# Fitting a minibinder to a bacterial dioxygenase

The starting design is a 63-residue minibinder that lays a helix across a largely hydrophobic surface of its target, a bacterial protein of the phytanoyl-CoA dioxygenase family. Beside the helix, the binder's first strand and the following loop form backbone hydrogen bonds with the target's C-terminal stretch.

Target: MIKPGGEESKETNWHQDAPYWPMEQIGALSAWIAVDDVAIENGCVQFIPGSHKYGRLDPVALGTEGASVLKDIEGTDIANNIDPVIIEMEAGGLTFHHGCTFHYASSNRTEKPRRALAIIYIPDYITYNGRWDAGGAEDLELGKPFTGPRHPILATG

Starting binder: MKFELEDGILELDKDGKLTLKSKEEKSDEEKKIVLEGILMFSQYDFEVISSSKKEIRVKLVLK

Computed backbone of the complex, before any changes:
Amino acid sequence: MIKPGGEESKETNWHQDAPYWPMEQIGALSAWIAVDDVAIENGCVQFIPGSHKYGRLDPVALGTEGASVLKDIEGTDIANNIDPVIIEMEAGGLTFHHGCTFHYASSNRTEKPRRALAIIYIPDYITYNGRWDAGGAEDLELGKPFTGPRHPILATG
Amino acid sequence: MKFELEDGILELDKDGKLTLKSKEEKSDEEKKIVLEGILMFSQYDFEVISSSKKEIRVKLVLK
Repeated sequence: MIKPGGEESKETNWHQDAPYWPMEQIGALSAWIAVDDVAIENGCVQFIPGSHKYGRLDPVALGTEGASVLKDIEGTDIANNIDPVIIEMEAGGLTFHHGCTFHYASSNRTEKPRRALAIIYIPDYITYNGRWDAGGAEDLELGKPFTGPRHPILATG
Repeated sequence: MKFELEDGILELDKDGKLTLKSKEEKSDEEKKIVLEGILMFSQYDFEVISSSKKEIRVKLVLK
């Protein structure tokens, strides 16, 4: 994700990643990597601990004013006790979050762009649901695991 | 930043360049296909900086 510097920068409101992924099951993780230093001033990421327990909710229309996954949980303990964890990191820093975790990033108030890279760790029980047309699904079959040359396997320790 | 893979290592350096190192010799196309999959869910494409029998180094560019 790139957040441009200056007045054009917008916040990325509270959402989950998993609703956008072409995965039948939940459990995939986002590895969020700071390519540039990230701080509150330039749009670092924030998480609500425990929010993944709501499972996969409807996707938020990011870019729509007022759109937030928090509206889907009004009246719950989490909605009444929001206590986000704010993650500032130097370039090369890494954090993981569950695909159903609620997360947010403020606007970039600095003059320099902020870059971040997300790499998705997909457990072997997750299957392709056929709903991806942006490239990268060339090796995938509907209802089958994410395997093939585009889906390298992480080393187990 | 390093991710250890079963058949190699993925590295991101402080300049934002991505390097895929493989345990076995791979063609350029085989190495590029792995990077396409790694970047599948990102906003990035890539441009090749260098490639050898066991390594490909790229810079990230917006799609």

All structures and binding outcomes here are computational estimates, and none has been measured. Each candidate is made from the parent, the best design so far, and its changes are kept only if it comes out ahead of that parent. Target residues are always identified as such, and all others are the binder's.

## The helix face

F41 sits on the helix, surrounded by target W21, P22, M23, I120 and W132. What does F41S do? It comes out behind in the prediction. Serine keeps contact with target I120 and hydrogen-bonds to the backbone of target A118, but leaves the rest of the pocket empty. The new bond probably cannot repay the loss of a buried ring.

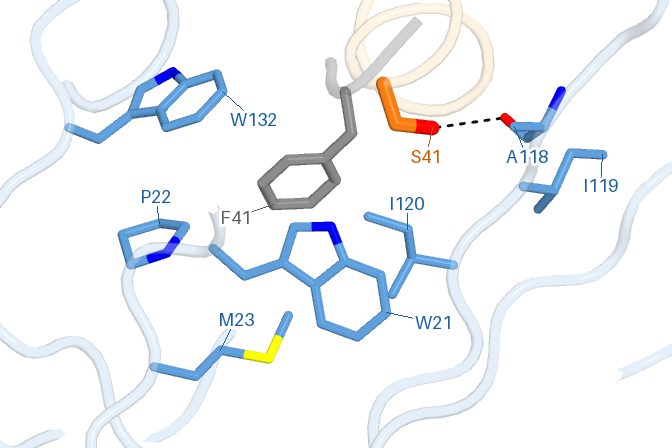
F41S among target W21, P22, M23, A118, I120 and W132, with the old side chain gray, the new one orange and target residues blue. In every panel, a dashed line is a polar contact in that particular model; some don't hold up in repeat predictions, and the text doesn't count them.

Earlier in the helix, I33 rests against target P149 and R150. How does the polar change I33Q fare? It is predicted to be tolerated, with no real gain, so isoleucine stays. Glutamine touches the same pair, suggesting that its methylene groups can stand in for a hydrophobic side chain here.

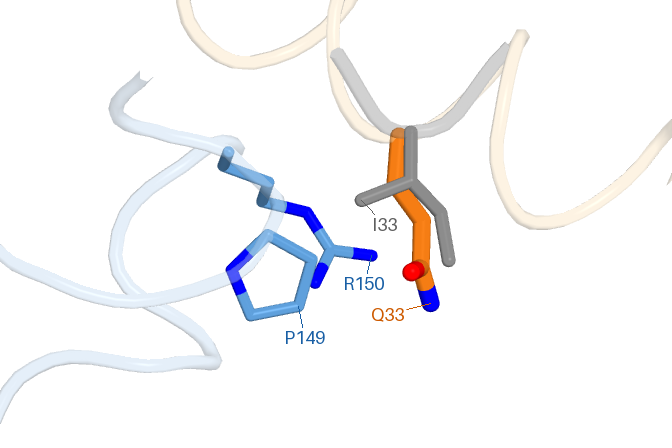
I33Q beside target P149 and R150.

E4 pairs its backbone with target A155, L5 touches target P152 and L154, G37 grazes target R150, and F41 occupies its pocket. What follows from E4N/L5E/G37D/F41L? The calculation strongly disfavors this candidate and cannot place it reliably. New charges near nonpolar surface and the missing ring are plausible causes, but their effects cannot be separated.

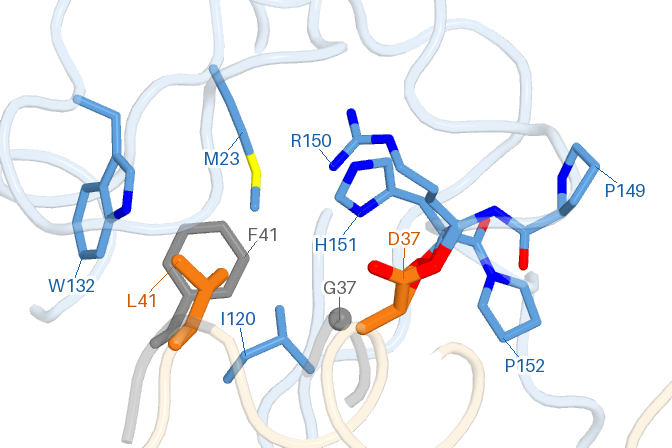
F41L and G37D with target M23, I120, W132 and P149 through P152.

## The first strand and the surrounding contacts

F3 reaches from the first strand to target A31, I33, L94 and I119. What happens with the smaller side chain of F3I? The predicted effect is positive, and this candidate becomes the parent. I3 meets target Y121 instead, L12 moves from target I33 to V35, M1 gains target I33, and L39 gains target L117. Removing the ring may let the neighboring side chains settle better.

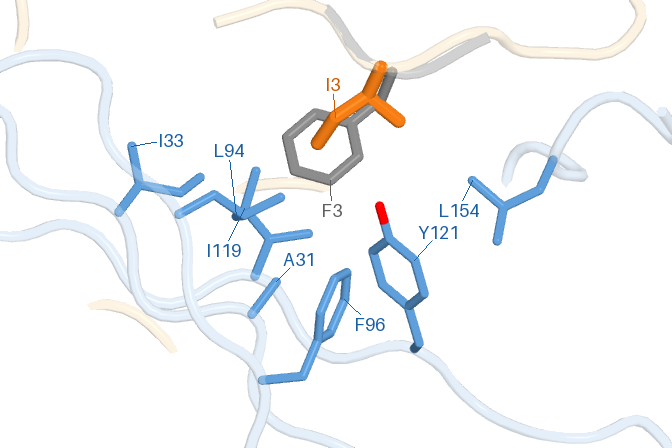
F3I among target A31, I33, L94, I119 and Y121.

M1 now lies against target I33 and G92, E4 and L5 hold the target's C-terminal stretch, and L60 brushes target L117. Where does M1T/E4W/L5Y/L60G land? It falls far behind in the prediction, with no dependable binding geometry. Glycine at 60 could destabilize a binder strand, though any of the changes might contribute.

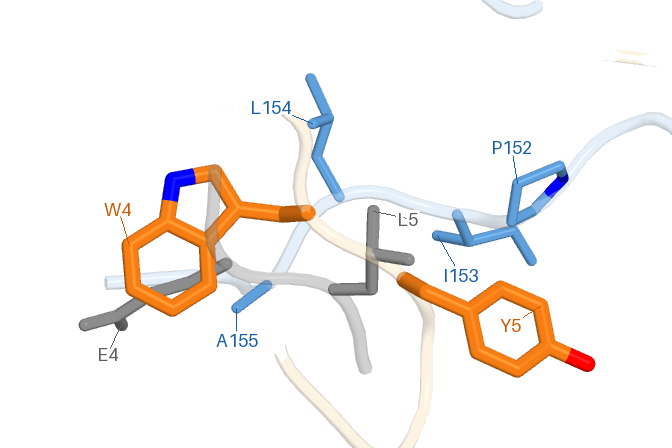
E4W and L5Y laid onto the parent's pose, beside target P152, I153, L154 and A155.

E6 shares a backbone hydrogen bond with target I153, L10 just reaches target I119, I38 contacts target I119 and P152, and F41 lies in the pocket. What about E6M/L10A/I38W/F41R? The set is predicted to be very damaging, and its position on the target is uncertain. Burying arginine's charge in a hydrophobic pocket is a likely cost, although it is not tested alone.

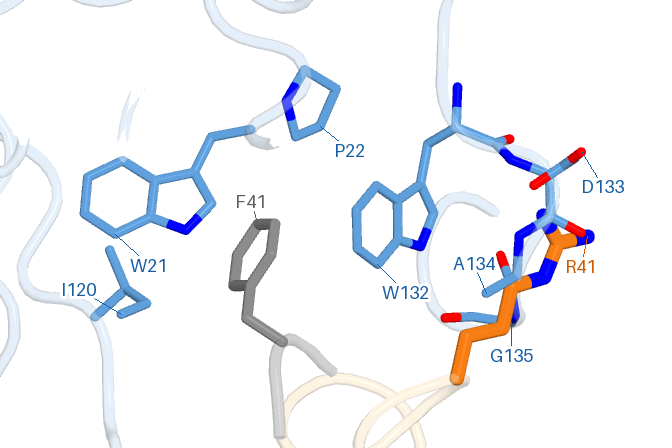
F41R superimposed on the parent's pose, near target W21, P22, I120 and W132.

Near the binder's C terminus, L62 leans on target I2. Does L62S make a difference? The prediction is essentially unchanged, and the parent keeps leucine. Serine makes no lasting target contact, so this peripheral touch appears to contribute little.

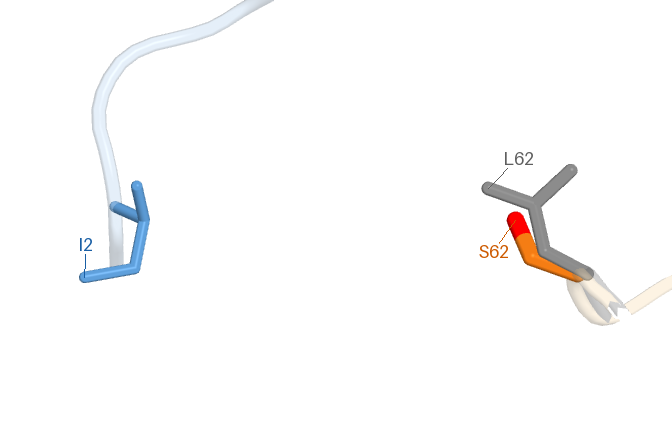
L62S next to target I2.

## The loop and helix around target P152

L5 spans target P152 and L154. What comes of shortening it by one carbon with L5V? This candidate is predicted to bind much more weakly. Valine retains target L154 but loses target P152, and V34 and I38 lose that proline too. Position 5 seems to need enough reach to hold a cluster of loop and helix residues around the proline ring.

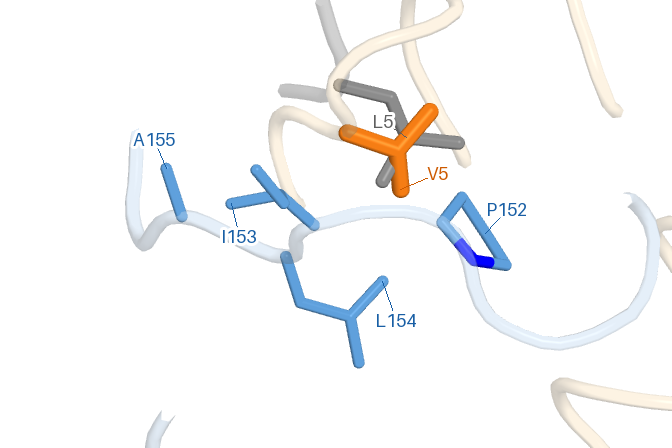
L5V alongside target P152 through A155.

E4 and E6 bond to the backbones of target A155 and I153, L18 has no consistent target partner, and G37 skims target R150. How does E4L/E6G/L18M/G37P compare? Its predicted effect is strongly negative, and no trustworthy arrangement of the complex emerges. Proline may disrupt the helix and glycine may loosen the loop, but neither effect is isolated.

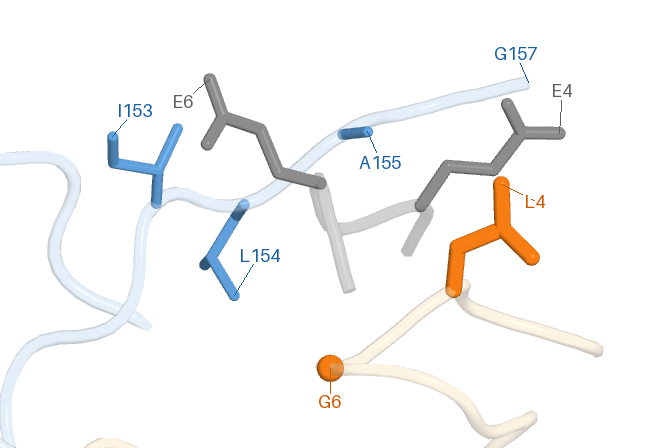
E4L and E6G near target I153, L154 and A155.

E6 touches target I153, L12 target V35, and V34 target P152, while Y44 lies against target A116 and L117 and bonds to the former's backbone. What does E6I/L12P/V34Y/Y44F bring? It is heavily disfavored by the calculation, which leaves its placement unresolved. Phenylalanine lacks tyrosine's hydrogen-bonding hydroxyl and proline suits a strand poorly, so both interface and fold may suffer.

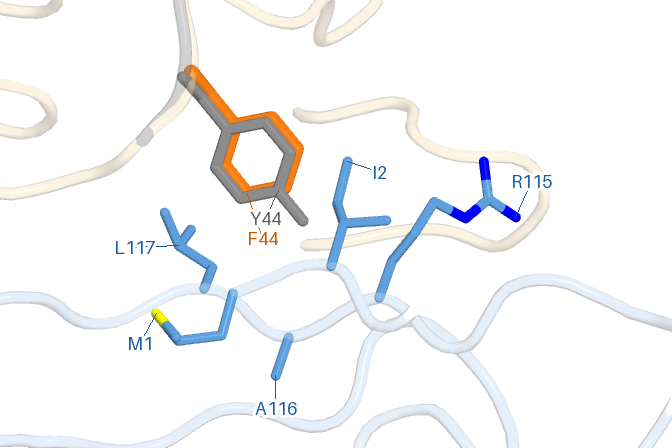
Y44F beside target M1, I2, A116 and L117.

L5 and V34 both meet target P152, F41's pocket now includes target I122, and K63 has no stable target contact. What is the result of L5Y/V34I/F41W/K63R? It comes out ahead in the prediction, and all four changes enter the parent. W41 keeps the pocket contacts and extends to target F146. Y5 rests on target P152, I34 only grazes target P149 and P152, and R63 bonds to the backbone of target A134. S42 also gains a bond to the backbone of target A118. A fuller pocket and a ring against proline are both plausible benefits, but this candidate cannot apportion the credit.

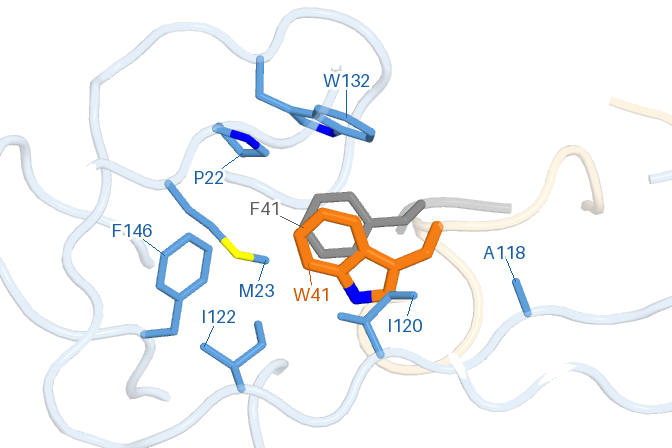
F41W among target P22, M23, I120, I122, W132 and F146.

## The rim of the interface

Just past the helix, Y44 contacts target I2, A116 and L117 and hydrogen-bonds to the backbone of target A116. How does Y44R do? It is predicted to be damaging. Arginine keeps only target I2, although L60 picks up target L117. Tyrosine probably suits this spot because it offers a flat nonpolar surface together with a well-placed hydroxyl.

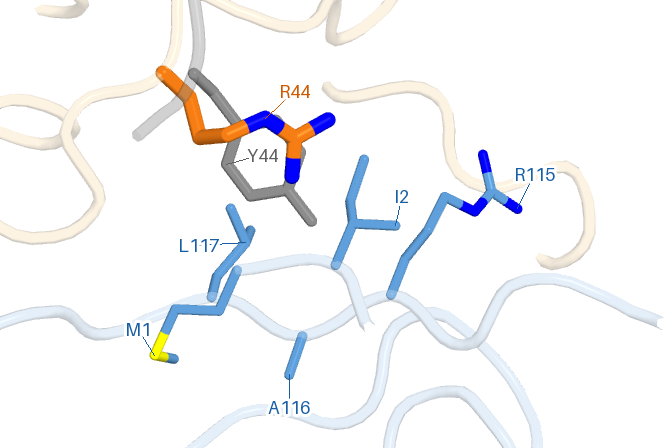
Y44R with target M1, I2, R115, A116 and L117.

Y5 sits against target P152. What if Y5L restores the original residue? The reversal is predicted to bind more weakly, so tyrosine stays. Leucine touches target P152 and L154, and I34 closes on that proline, but E6 loses it, I3 loses target L94 and L18 loses target L117. This comparison isolates a benefit of tyrosine, perhaps in how it seats the rest of the binder.

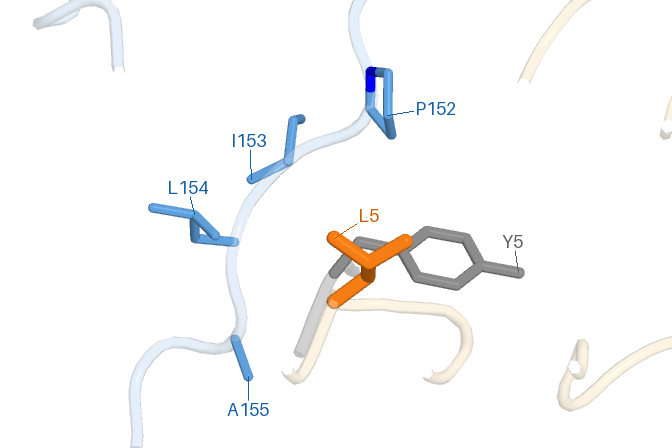
Y5L beside target P152 and L154.

I33 still contacts target P149 and R150. Does moving its branch point with I33L matter? The candidate comes out level in the prediction and is not adopted. Leucine keeps both contacts, and Y5 gains target L154. Taken with the glutamine result, this suggests an undemanding position.

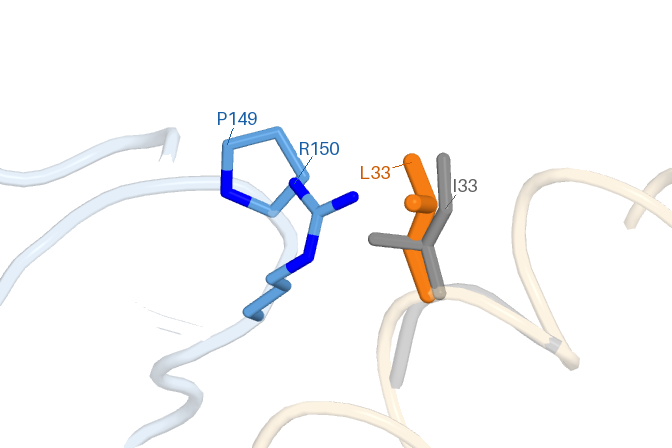
I33L against target P149 and R150.

## The middle of the helix and its neighbors

I38 bears on target I119. What does the same swap, I38L, do here? It is predicted to be advantageous and gives the new parent. Leucine makes only glancing contact with target A118, I119, R150, P152 and L154, while I3 gains target I119 and L60 gains target V35. Its own contacts do not explain the improvement, which may come from a better fit of its neighbors.

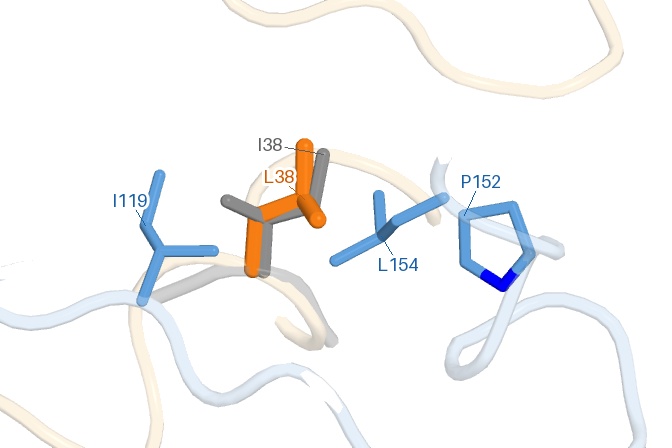
I38L near target I119, P152 and L154.

Y5 touches target P152, E36 forms a salt bridge with target R150, L38 sits lightly near target I119, and L39 meets target L117. Where does Y5F/E36R/L38F/L39Q stand? It comes out far behind in the prediction, without a credible docked structure. Arginine at 36 would turn attraction to target R150 into repulsion, though crowding at 38 or the other changes could also matter.

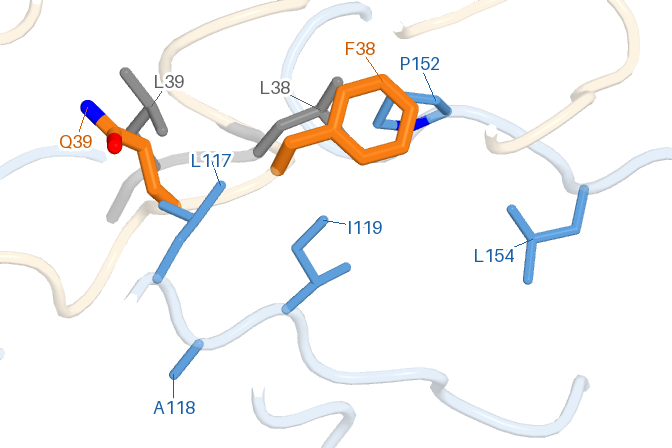
L38F and L39Q with target L117, A118, I119, P152 and L154.

L38 brushes the surface around target I119 and P152. What is the effect of L38V alone? The calculation disfavors it. Valine sits against target I119, but I3 loses that residue, and both L18 and L39 lose target L117. Valine and isoleucine both branch next to the backbone and both trail leucine, so that shape may suit this helical position less well.

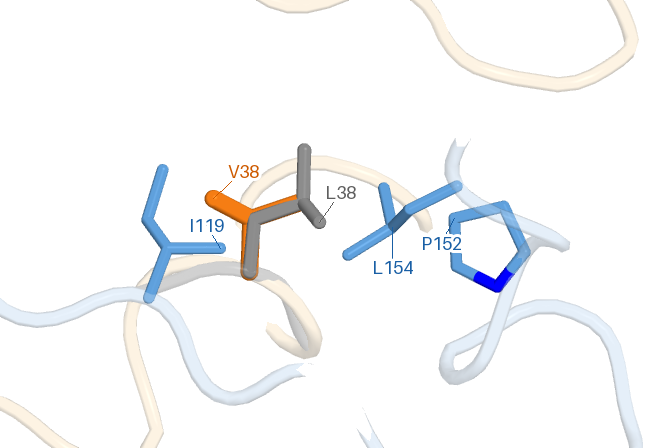
L38V beside target I119, P152 and L154.

I3 contacts target I119, L12 target V35, and M40 target W132, G136 and H151. Y44 lies on target I2 and L117 and bonds to the backbones of target M1 and A116. What happens with I3L/L12A/M40R/Y44A? The predicted effect is large and negative. L3 touches target I119 and Y121, but A12 loses steady contact and A44 scarcely reaches target M1. R40 meets target W132 and G135 and bonds to the backbone of target A134, while W41 loses target F146. Lost packing and R40's closeness to the like charge of target R150 probably combine, in unknown shares.

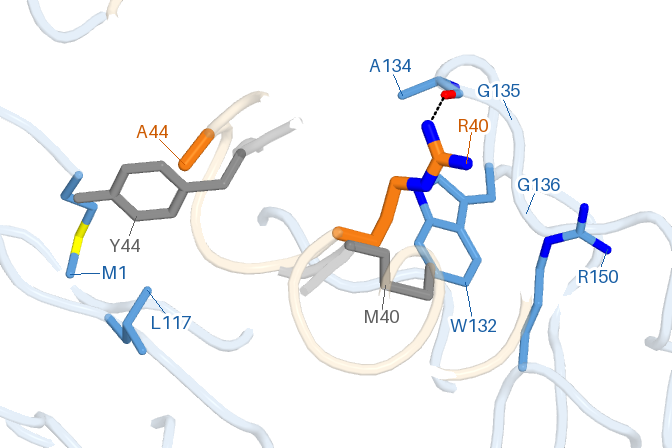
M40R and Y44A among target M1, L117, W132, A134 and R150.

G37, with no side chain, makes only faint contact with target R150. What does G37Q do? It is predicted to be severely damaging, leaving no reliable bound orientation. Glutamine ordinarily suits a helix better than glycine, so the likely problem is a lack of room where the helix approaches the target.

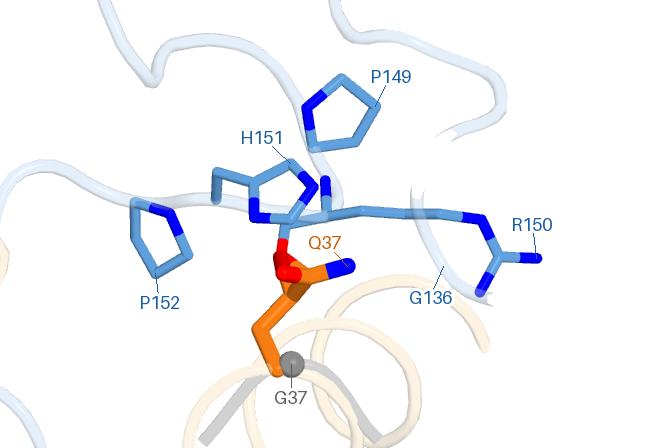
G37Q near target G136 and P149 through P152.

## The interface as a whole

The best design carries F3I/L5Y/V34I/I38L/F41W/K63R and is predicted to bind much more tightly than the starting design, with a confidently modelled interface.

Its sequence: MKIEYEDGILELDKDGKLTLKSKEEKSDEEKKIILEGLLMWSQYDFEVISSSKKEIRVKLVLR

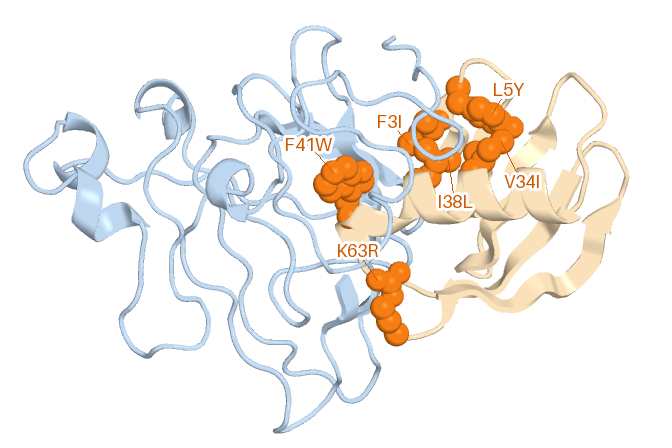
The final complex, with the target pale blue, the binder pale orange and side chains that differ from the start as orange spheres.

What does this target want from a binder? The predictions favor a large aromatic residue at 41, in the pocket lined by target W21, M23, I120 and W132, although tryptophan's advantage over phenylalanine is never tested alone. They favor tyrosine at 5 against target P152, and tyrosine at 44 for packing and hydrogen bonding around target A116 and L117. Isoleucine at 3 and leucine at 38 suit the surface near target I119, and glycine at 37 appears to let the helix lie close.

The best design also retains the backbone pairing of E4 and E6 with the target's C-terminal stretch and the salt bridge from E36 to target R150, whose separate contributions are unknown. Positions 33 and 62 accept the changes tried, including polar ones. The predictions argue against emptying the pocket at 41, valine at 5 or 38, arginine at 44 and added bulk at 37. Less directly, the combined changes caution against positive charge near target R150 and against introducing proline or glycine into the binder's strands and helix.